# Mutations at the interface of a minibinder and an iron-sulfur cluster assembly protein

Target, an iron-sulfur cluster assembly protein from Cytophagales: MFFNEIENPVRLTPEARTQIQDTFRANKIPDTYGLRVGIRGGGCGSSWLLGFDQPGQTDEVFEIDSIRIIIDKKHLLYVFGVEVGYENSEEERGFTIQKSDEKLSDHSVK

Starting minibinder, 72 residues: QRQLFLEFRVEEVDGDLRIYLGDGPAVVTRPAGSGFSFTQSNSDDKATIEVTADGKTRTFVYDKKTDELRPQ

Folding the sequences together gives this model.
């Protein structure tokens, strides 16, 4: 009998994972919280949403690299395949979200 | 396309919740014991930040070009 083959919908870079944990610890965020990943939009466009929140009735909860990730069910298709990163350079500092296209394969292309 | 999000830091002082965004000014709100939530979303030149505390949601807009944070 086979069951829920739910793939992890998002990836975390090592830098993001560490920074999420540090943020939870430094800000004393309760362990009932997680990192919310979603979209916000109206009209023609949407943008990615990142937050710290408690799971609600319409959310799916994932454990990814020991981080609780919260995604509203209606957002799952839109956020599937994104990567949460963390940038800490002289030019940029903060969490990042971008599409992570994991089409790595041994297919030869011309 | 890669989107960069503001870091935040939270302090609780005498029942007030202070939320610092990036290297910028603090947003101060008063919790009523219901906890808080914080989200941000991005467009090309602005970030929209929502903070919910005490059952009330406040919205702020950060202008990435001018480095200004304004309540909405």
């Amino acid at each position: 009998m086979f069951f829920n083959e739910i793939e992890n919908p998002v990836r975390l870079t090592p830098e993001a994972r560490t920074q999420i944990q540090d943020t939870f610890r430094a800000n004393k965020i309760p362990d009932t919280y997680g990192l919310r990943v979603g979209i916000r939009g109206g009209g023609c466009g949407s943008s990615w949403l990142l937050g710290f929140d408690q799971p609600g009735q319409t959310d799916e909860v994932f454990e990814i690299d020991s981080i609780r990730i919260i995604i509203d069910k209606k957002h799952l298709l839109y956020v599937f395949g994104v990567e949460v990163g963390y940038e800490n350079s002289e030019e940029e500092r903060g969490f990042t979200i971008q599409k992570s296209d994991e089409k790595l394969s041994d297919h030869s292309v011309k | 396309q890669r989107q960069l999000f503001l870091e935040f830091r939270v302090e609780e002082v005498d029942g007030d919740l202070r939320i610092y965004l990036g290297d910028g000014p603090a947003v101060v709100t008063r919790p009523a014991g219901s906890g808080f939530s914080f989200t941000q979303s991005n467009s090309d030149d602005k970030a929209t930040i929502e903070v919910t505390a005490d059952g009330k949601t406040r919205t702020f807009v950060y202008d990435k070009k001018t480095d200004e944070l304004r309540p909405q």

The site centered on two target strands. Binder strand 1 paired with target F95 and I97, while binder strand 5 ran along target S47 to D53. The target's hydrophobic W48, L49, L50 and F52 lay in this region, which was bordered by its charged R40, E87 and E92 and a helix carrying T23 and N27.

Every structure and binding outcome described here was computed, not measured. Each step mutated the working design, meaning the best binder up to that point.

## The paired strands and adjoining loops

Step 1 introduced L4R/T39I/Q40I. Binder L4 had rested against target E92 and G94, T39 against target L49 and G51, and Q40 had paired its backbone with target L50. Predicted affinity was essentially unchanged, and the starting design was kept. R4 formed a salt bridge with target E92, whereas I39 only grazed its neighbors, so a gain and a loss may have canceled.

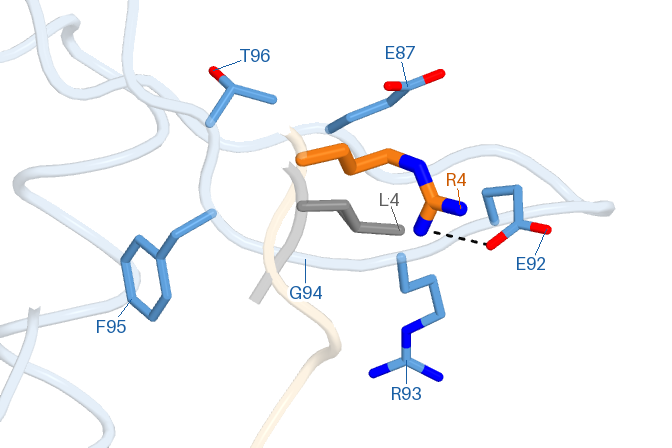
L4R near target E92 and T96, with the old side chain in gray, the new one in orange and target residues in blue. These views use one predicted model apiece and draw its polar contacts as dashes; some don't hold up in repeat predictions, and the text doesn't count them.

Step 2 tested Q3T/F5R/E7F. On strand 1, Q3 had contacted target S47 and W48, and F5 had sat among target W48, L49, L50, F95 and I97. Loop residue E7 had hydrogen-bonded to target Y86. The variant was a poorer predicted binder and could not be placed reliably. A charge in the hydrophobic site of F5 was a plausible cause, though it was not tested alone.

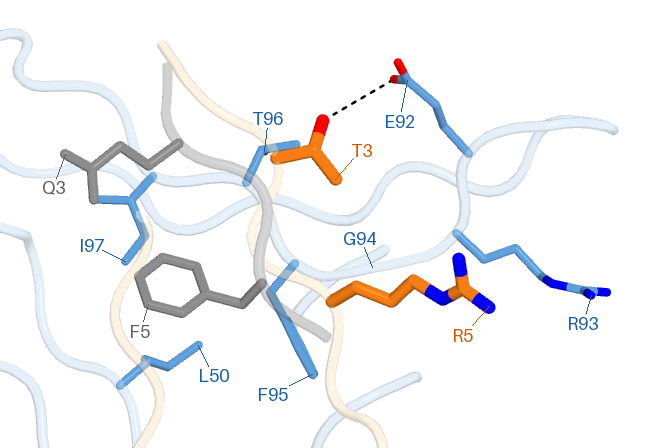
F5R and Q3T with target L50, F95 and I97.

Step 3 combined F8T/S37I/Q40L. F8, on strand 2, had touched target T23 and F52, while on strand 5 S37 had met target D53 and Q40 had paired with target L50. Predicted affinity was far lower, with no dependable bound arrangement. Threonine may have been too polar beside F52, or isoleucine ill suited to the acidic D53.

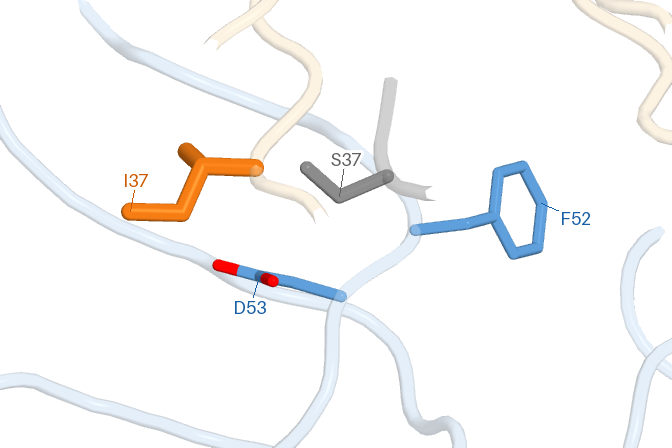
S37I beside target F52 and D53.

Step 4 altered two loops with R2L/F36M. R2 had formed salt bridges with target E87 and E92, and the backbone of F36 had hydrogen-bonded to target Y33. The pair was predicted to be very harmful, and the binder's position became uncertain. Leucine cannot pair with acidic side chains, which offered one explanation, although losing the F36 ring may also have mattered.

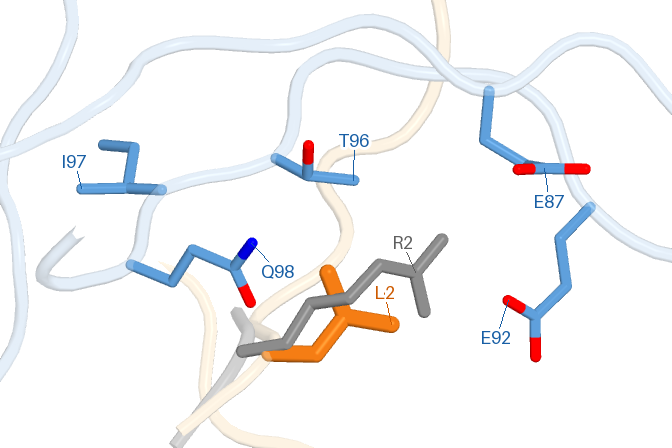
R2L near target E87, E92 and T96.

Step 5 introduced V10P/T39L/S41A. V10, on strand 2, had contacted target N27, T39 had lain against target L49 and G51, and S41 had hydrogen-bonded to target R40. Predicted affinity was higher, and the variant became the working design. P10 met target A26 and N27, L39 reached target R36, G51 and D53, and A41 still touched R40. Binder E12 gained a salt bridge with target K28, and binder N42 a backbone pairing with target W48. Proline may have set the local backbone favorably while leucine covered more surface, but their shares could not be separated.

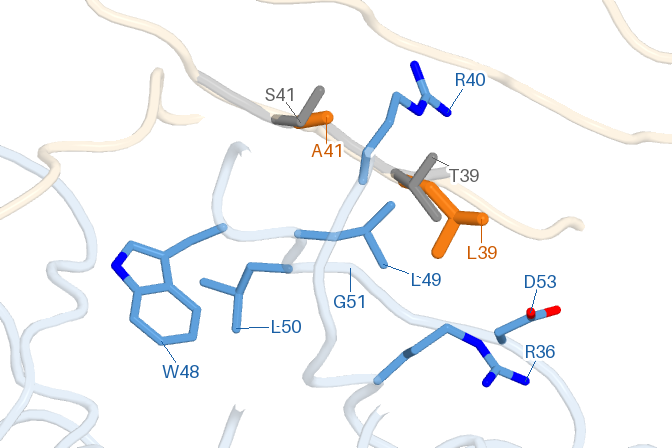
T39L and S41A with target R36, R40, L49, G51 and D53.

Step 6 tested Q3L/F5V/A41F. Q3 and F5 had both contacted target W48, F5 also reaching target L50, F95 and I97, and A41 had touched target R40. This was a much poorer predicted binder, for which no trustworthy complex emerged. Valine may have underfilled the hydrophobic site, or phenylalanine crowded R40.

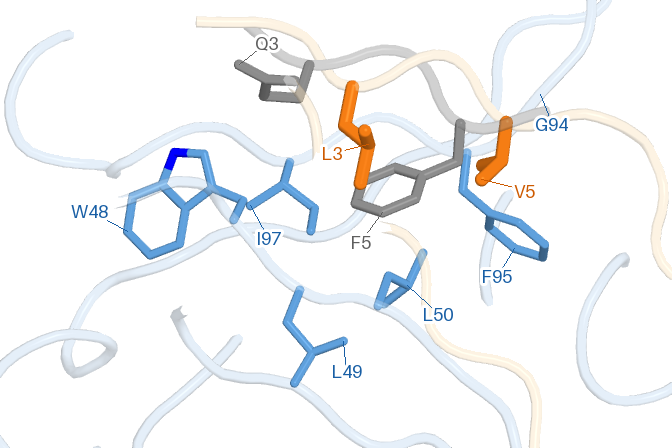
F5V and Q3L among target W48, L50, F95 and I97.

## The helix edge, strand 1 and the charged patches

Step 7 combined P10V/N42Q. P10 had rested on target A26 and N27, and the backbone of N42 had bonded to target S47 and W48. Predicted affinity was lower. V10 regained a backbone hydrogen bond to N27, but Q42 lacked the W48 pairing, and binder E12 lost its salt bridge to target K28. Reversing these gains of step 5 probably contributed.

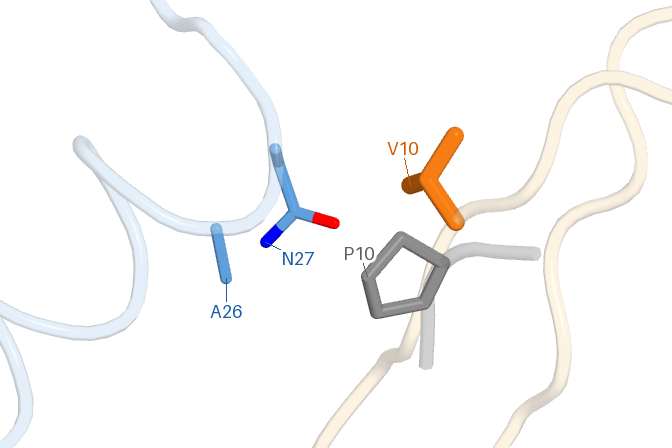
P10V beside target A26 and N27.

Step 8 applied R2W/F36V to the residues that had engaged target E87 and E92 and target Y33, respectively. The variant was far inferior by the score and had no well-defined placement. As in step 4, both a positive charge and the F36 ring were removed, and either loss could have been responsible.

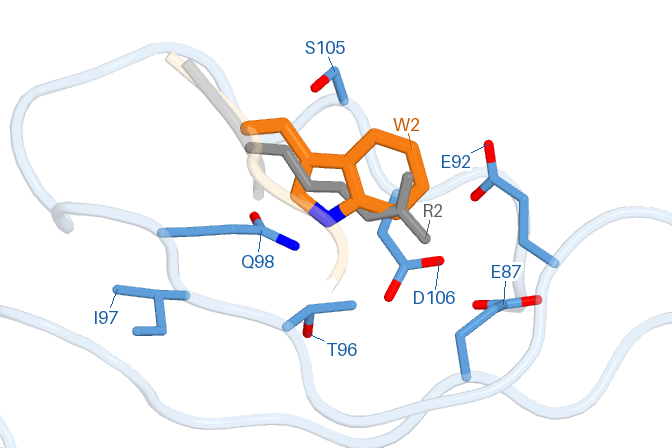
R2W near target E87, E92, T96 and Q98.

Step 9 introduced Q1N/F5K. The terminal Q1 had only brushed target I97, Q98 and E102, whereas F5 had occupied the hydrophobic site. Predicted affinity was much lower, and the binding geometry was unresolved. Because Q1 made so little contact, the likelier cause was a charged lysine among nonpolar side chains.

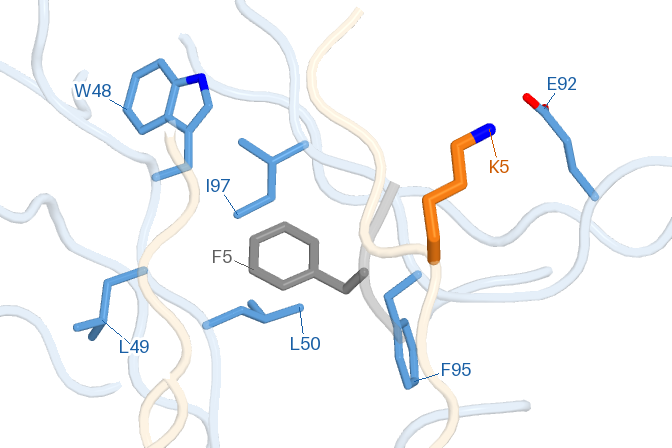
F5K among target W48, L50, F95 and I97, with the variant laid onto the earlier design's pose.

Step 10 changed strand 6 with T48I/E50D. T48 had scarcely reached target R40, with which E50 formed a salt bridge. The mutations were predicted to be harmless but brought no gain and were not kept. I48 leaned against R40 and D50 preserved the salt bridge, suggesting that either acidic side chain could serve here.

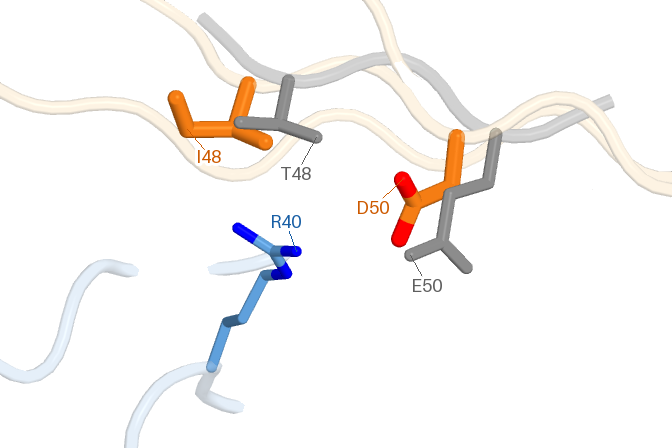
E50D and T48I around target R40.

Step 11 tested P10Y/G35M. P10 had contacted target A26 and N27, and loop residue G35 had lightly touched target P30 and Y33. The result was a poorer predicted binder. Y10 hydrogen-bonded to the N27 backbone, and M35 lay against target I29, P30 and Y33. However, binder E12 lost its salt bridge to target K28 and binder L39 its contact with target D53, which may have outweighed the additions.

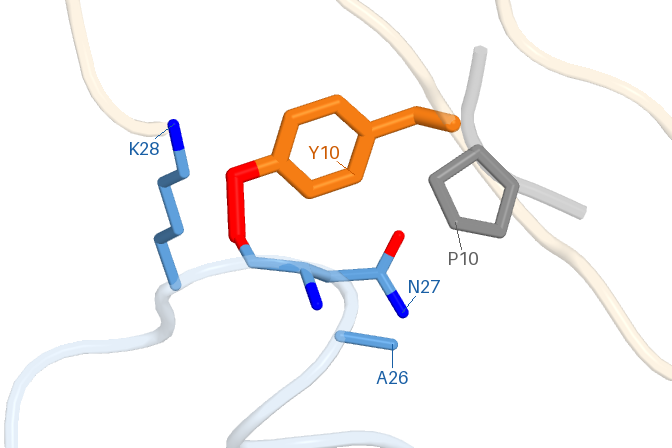
P10Y beside target A26, N27 and K28.

## Strands 2 and 5 and the hydrophobic surface

Step 12 combined L17M/F36Y/S37F. L17, on strand 3, had touched target N27, the F36 backbone had bonded to target Y33, and S37 had hydrogen-bonded to target D53. The combination was predicted to be very harmful and gave no reliable complex. As in step 3, a bulky nonpolar replacement for serine may have been unsuitable beside D53, though the other mutations could not be excluded.

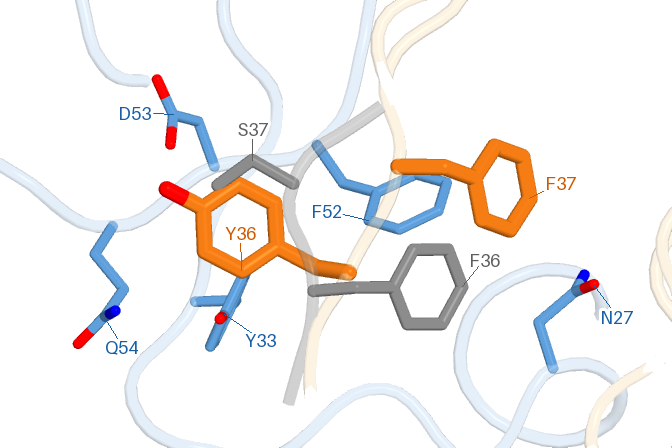
F36Y and S37F near target Y33, F52 and D53, with the variant laid onto the earlier design's pose.

Step 13 introduced Q40I/A41S on strand 5, where Q40 had paired with target L50 and A41 had touched target R40. Predicted affinity was far lower, and the binder could not be positioned with confidence. The contacts did not explain this, since I40 and S41 had been tolerated together in step 1. Their effect may have depended on the surrounding sequence.

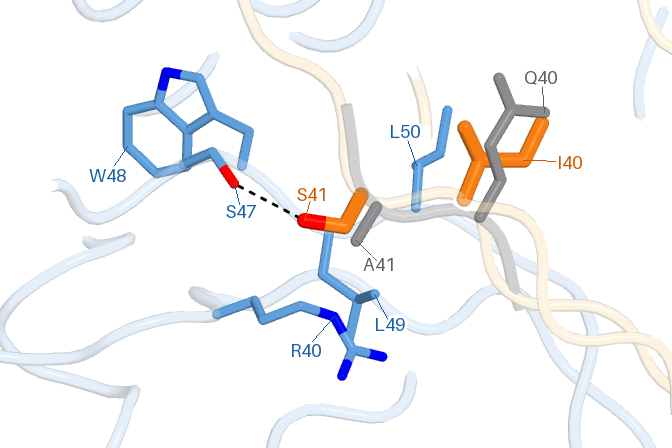
A41S and Q40I with target R40, L49 and L50.

Step 14 tested E7P/P10V. E7 had made a hydrogen bond to target Y86 and a salt bridge with target R93, and P10 had met target A26 and N27. The variant was inferior by the score. P7 touched target R93 and G94 but could supply neither polar bond. The bridge from binder E12 to target K28 also vanished, as in both earlier replacements of P10, suggesting that proline at position 10 helped to orient strand 2.

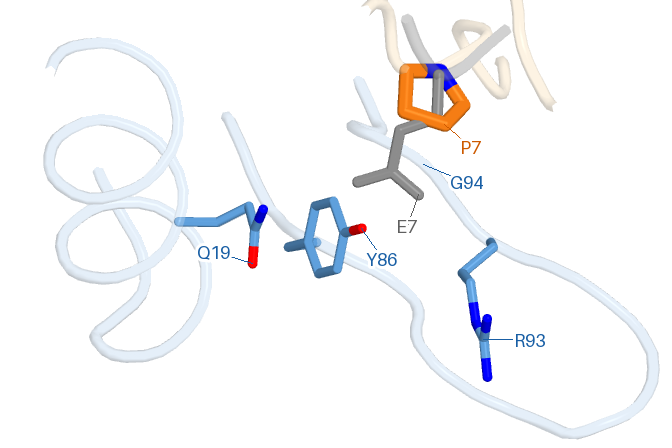
E7P near target Y86, R93 and G94.

Step 15 combined F8I/T48I. F8 had contacted target T23, N27 and F52, and T48 had only grazed target R40. The variant was a better predicted binder and became the working design. I8 retained contact with N27 and F52, while I48 settled against R40. T48I had brought no gain alongside E50D, so a compact hydrophobe at position 8 may have been the useful change, but neither mutation was tested alone.

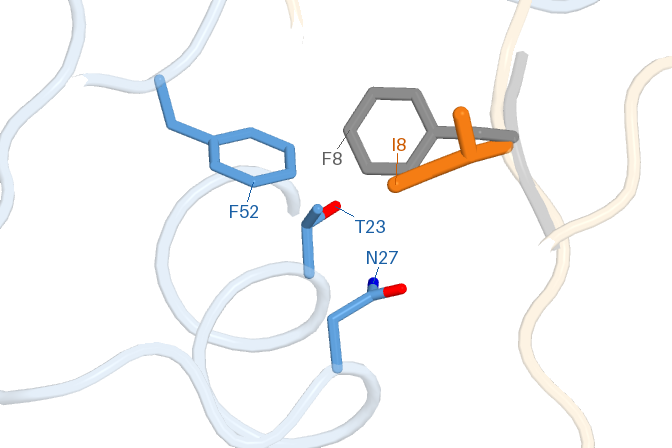
F8I with target T23, N27 and F52.

Step 16 introduced F5L/I48Q. F5 had contacted target W48, L49, L50, F95 and I97, and I48 had rested on target R40. Predicted affinity was much lower. L5 kept the backbone pairing with F95 but no longer reached W48 or L49, and Q48 hardly touched R40. Binder I8 and F36 also lost contact with target N27. Even a hydrophobic substitute appeared too small for the F5 site, although I48Q may have added to the loss.

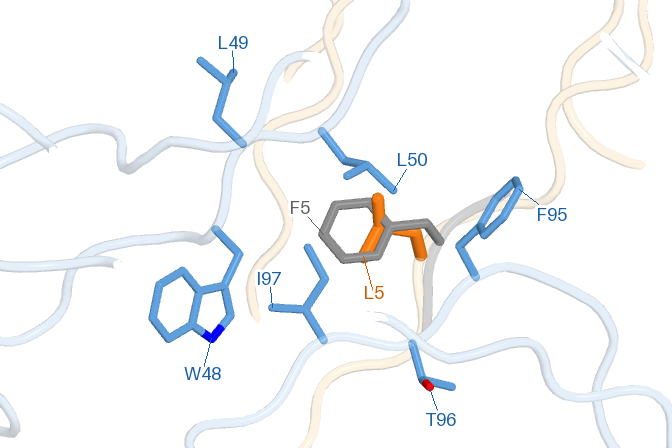
F5L among target W48, L49, L50, F95 and I97.

Step 17 changed strand 5 with F38A/Q40V. F38 had lain against target F52 and paired with its backbone, and Q40 had paired with target L50. The mutations were predicted to be very helpful and were carried into the working design. Both backbone pairings survived, and binder P10 shifted to contact target T23 and I29, with a backbone hydrogen bond to target N27. Removing the large ring may have let the binder seat more closely, and the β-branched valine may have stabilized the strand.

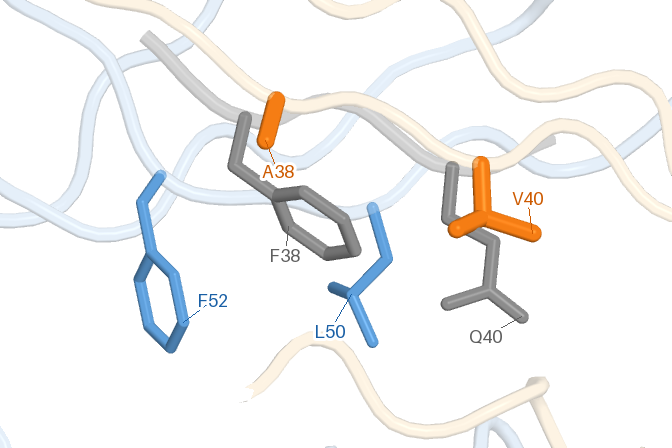
F38A and Q40V beside target L50 and F52.

## The loop facing target Y33 and the outer salt bridges

Step 18 tested L4R/F36I/V40M. L4 had touched target E92 and G94, F36 now nestled against target I29, Y33 and F52, and V40 had paired with target L50. This was a far poorer predicted binder. R4 again bridged to E92 and M40 kept the pairing, but I36 retained only the backbone bond to Y33, and binder I8 lost contact with F52. Since L4R had been tolerated in step 1, lost aromatic packing at position 36 or the removal of V40 seemed the likelier cause.

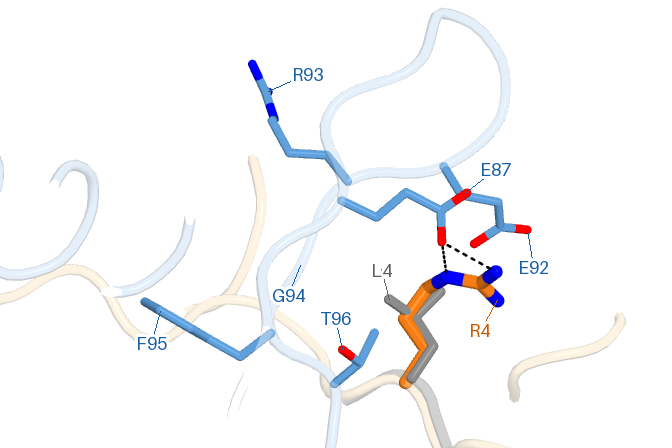
L4R near target E92, G94 and T96.

Step 19 introduced E12H/G35F/S43R. E12, on strand 2, had bonded to target N27 and formed the salt bridge with target K28. Loop residues G35 and S43 had merely skimmed target Y33 and S47, respectively. Predicted affinity was far lower. H12 made no consistent target contact, and R43 remained peripheral. F35 met target P30 and Y33, but binder F36 lost contact with target F52. The added ring probably could not offset that loss and the missing charge pair.

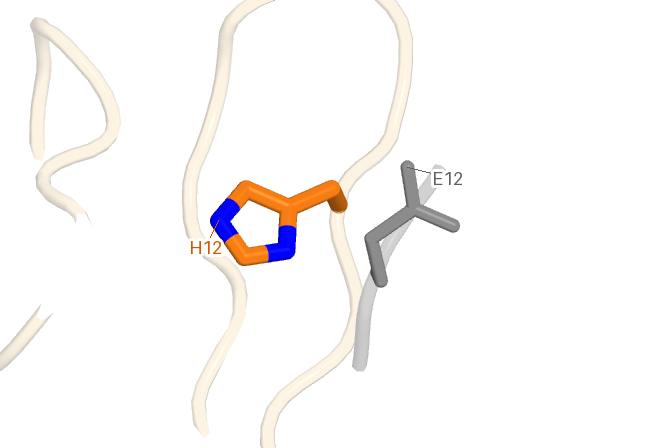
E12H, with the old binder laid onto the new pose and no target residue close enough to be drawn.

## The interface as a whole

The best design came from step 17. It carried F8I/V10P/F38A/T39L/Q40V/S41A/T48I, had a confidently modeled interface and was a far better predicted binder than the starting design.

Final sequence: QRQLFLEIRPEEVDGDLRIYLGDGPAVVTRPAGSGFSALVANSDDKAIIEVTADGKTRTFVYDKKTDELRPQ

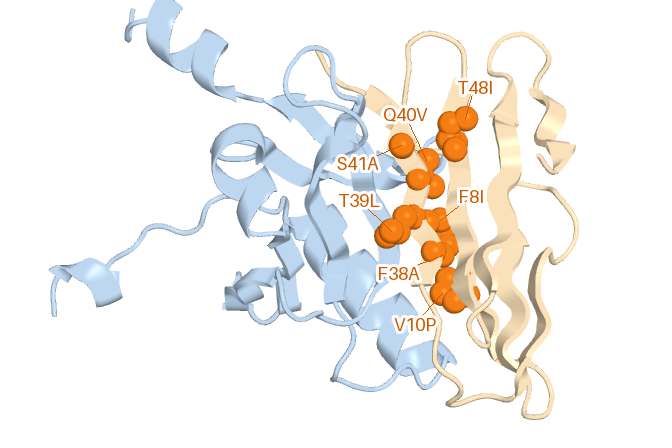
The whole final complex, with the target in pale blue, the binder in pale orange and side chains that differ from the start as orange spheres.

The predictions favored a binder that paired strands 1 and 5 with the target backbone and placed phenylalanine at position 5 among target W48, L50, F95 and I97. Around target F52 and the helix edge, they favored isoleucine at binder position 8, proline at 10 and phenylalanine at 36. The preferred strand 5 had serine at 37, alanine at 38 and 41, leucine at 39 and valine at 40. Complementary charges lined the rim, with binder R2 facing target E87 and E92, E12 facing target K28, and an acid at position 50 facing target R40, while binder E7 bonded to target Y86.

Because mutations always came in groups, these assignments remained inferences. The predictions disfavored variants with a smaller or charged residue at position 5, a replacement for P10 or F36, a bulky hydrophobe at 37 or 41, or the loss of R2, E7 or E12.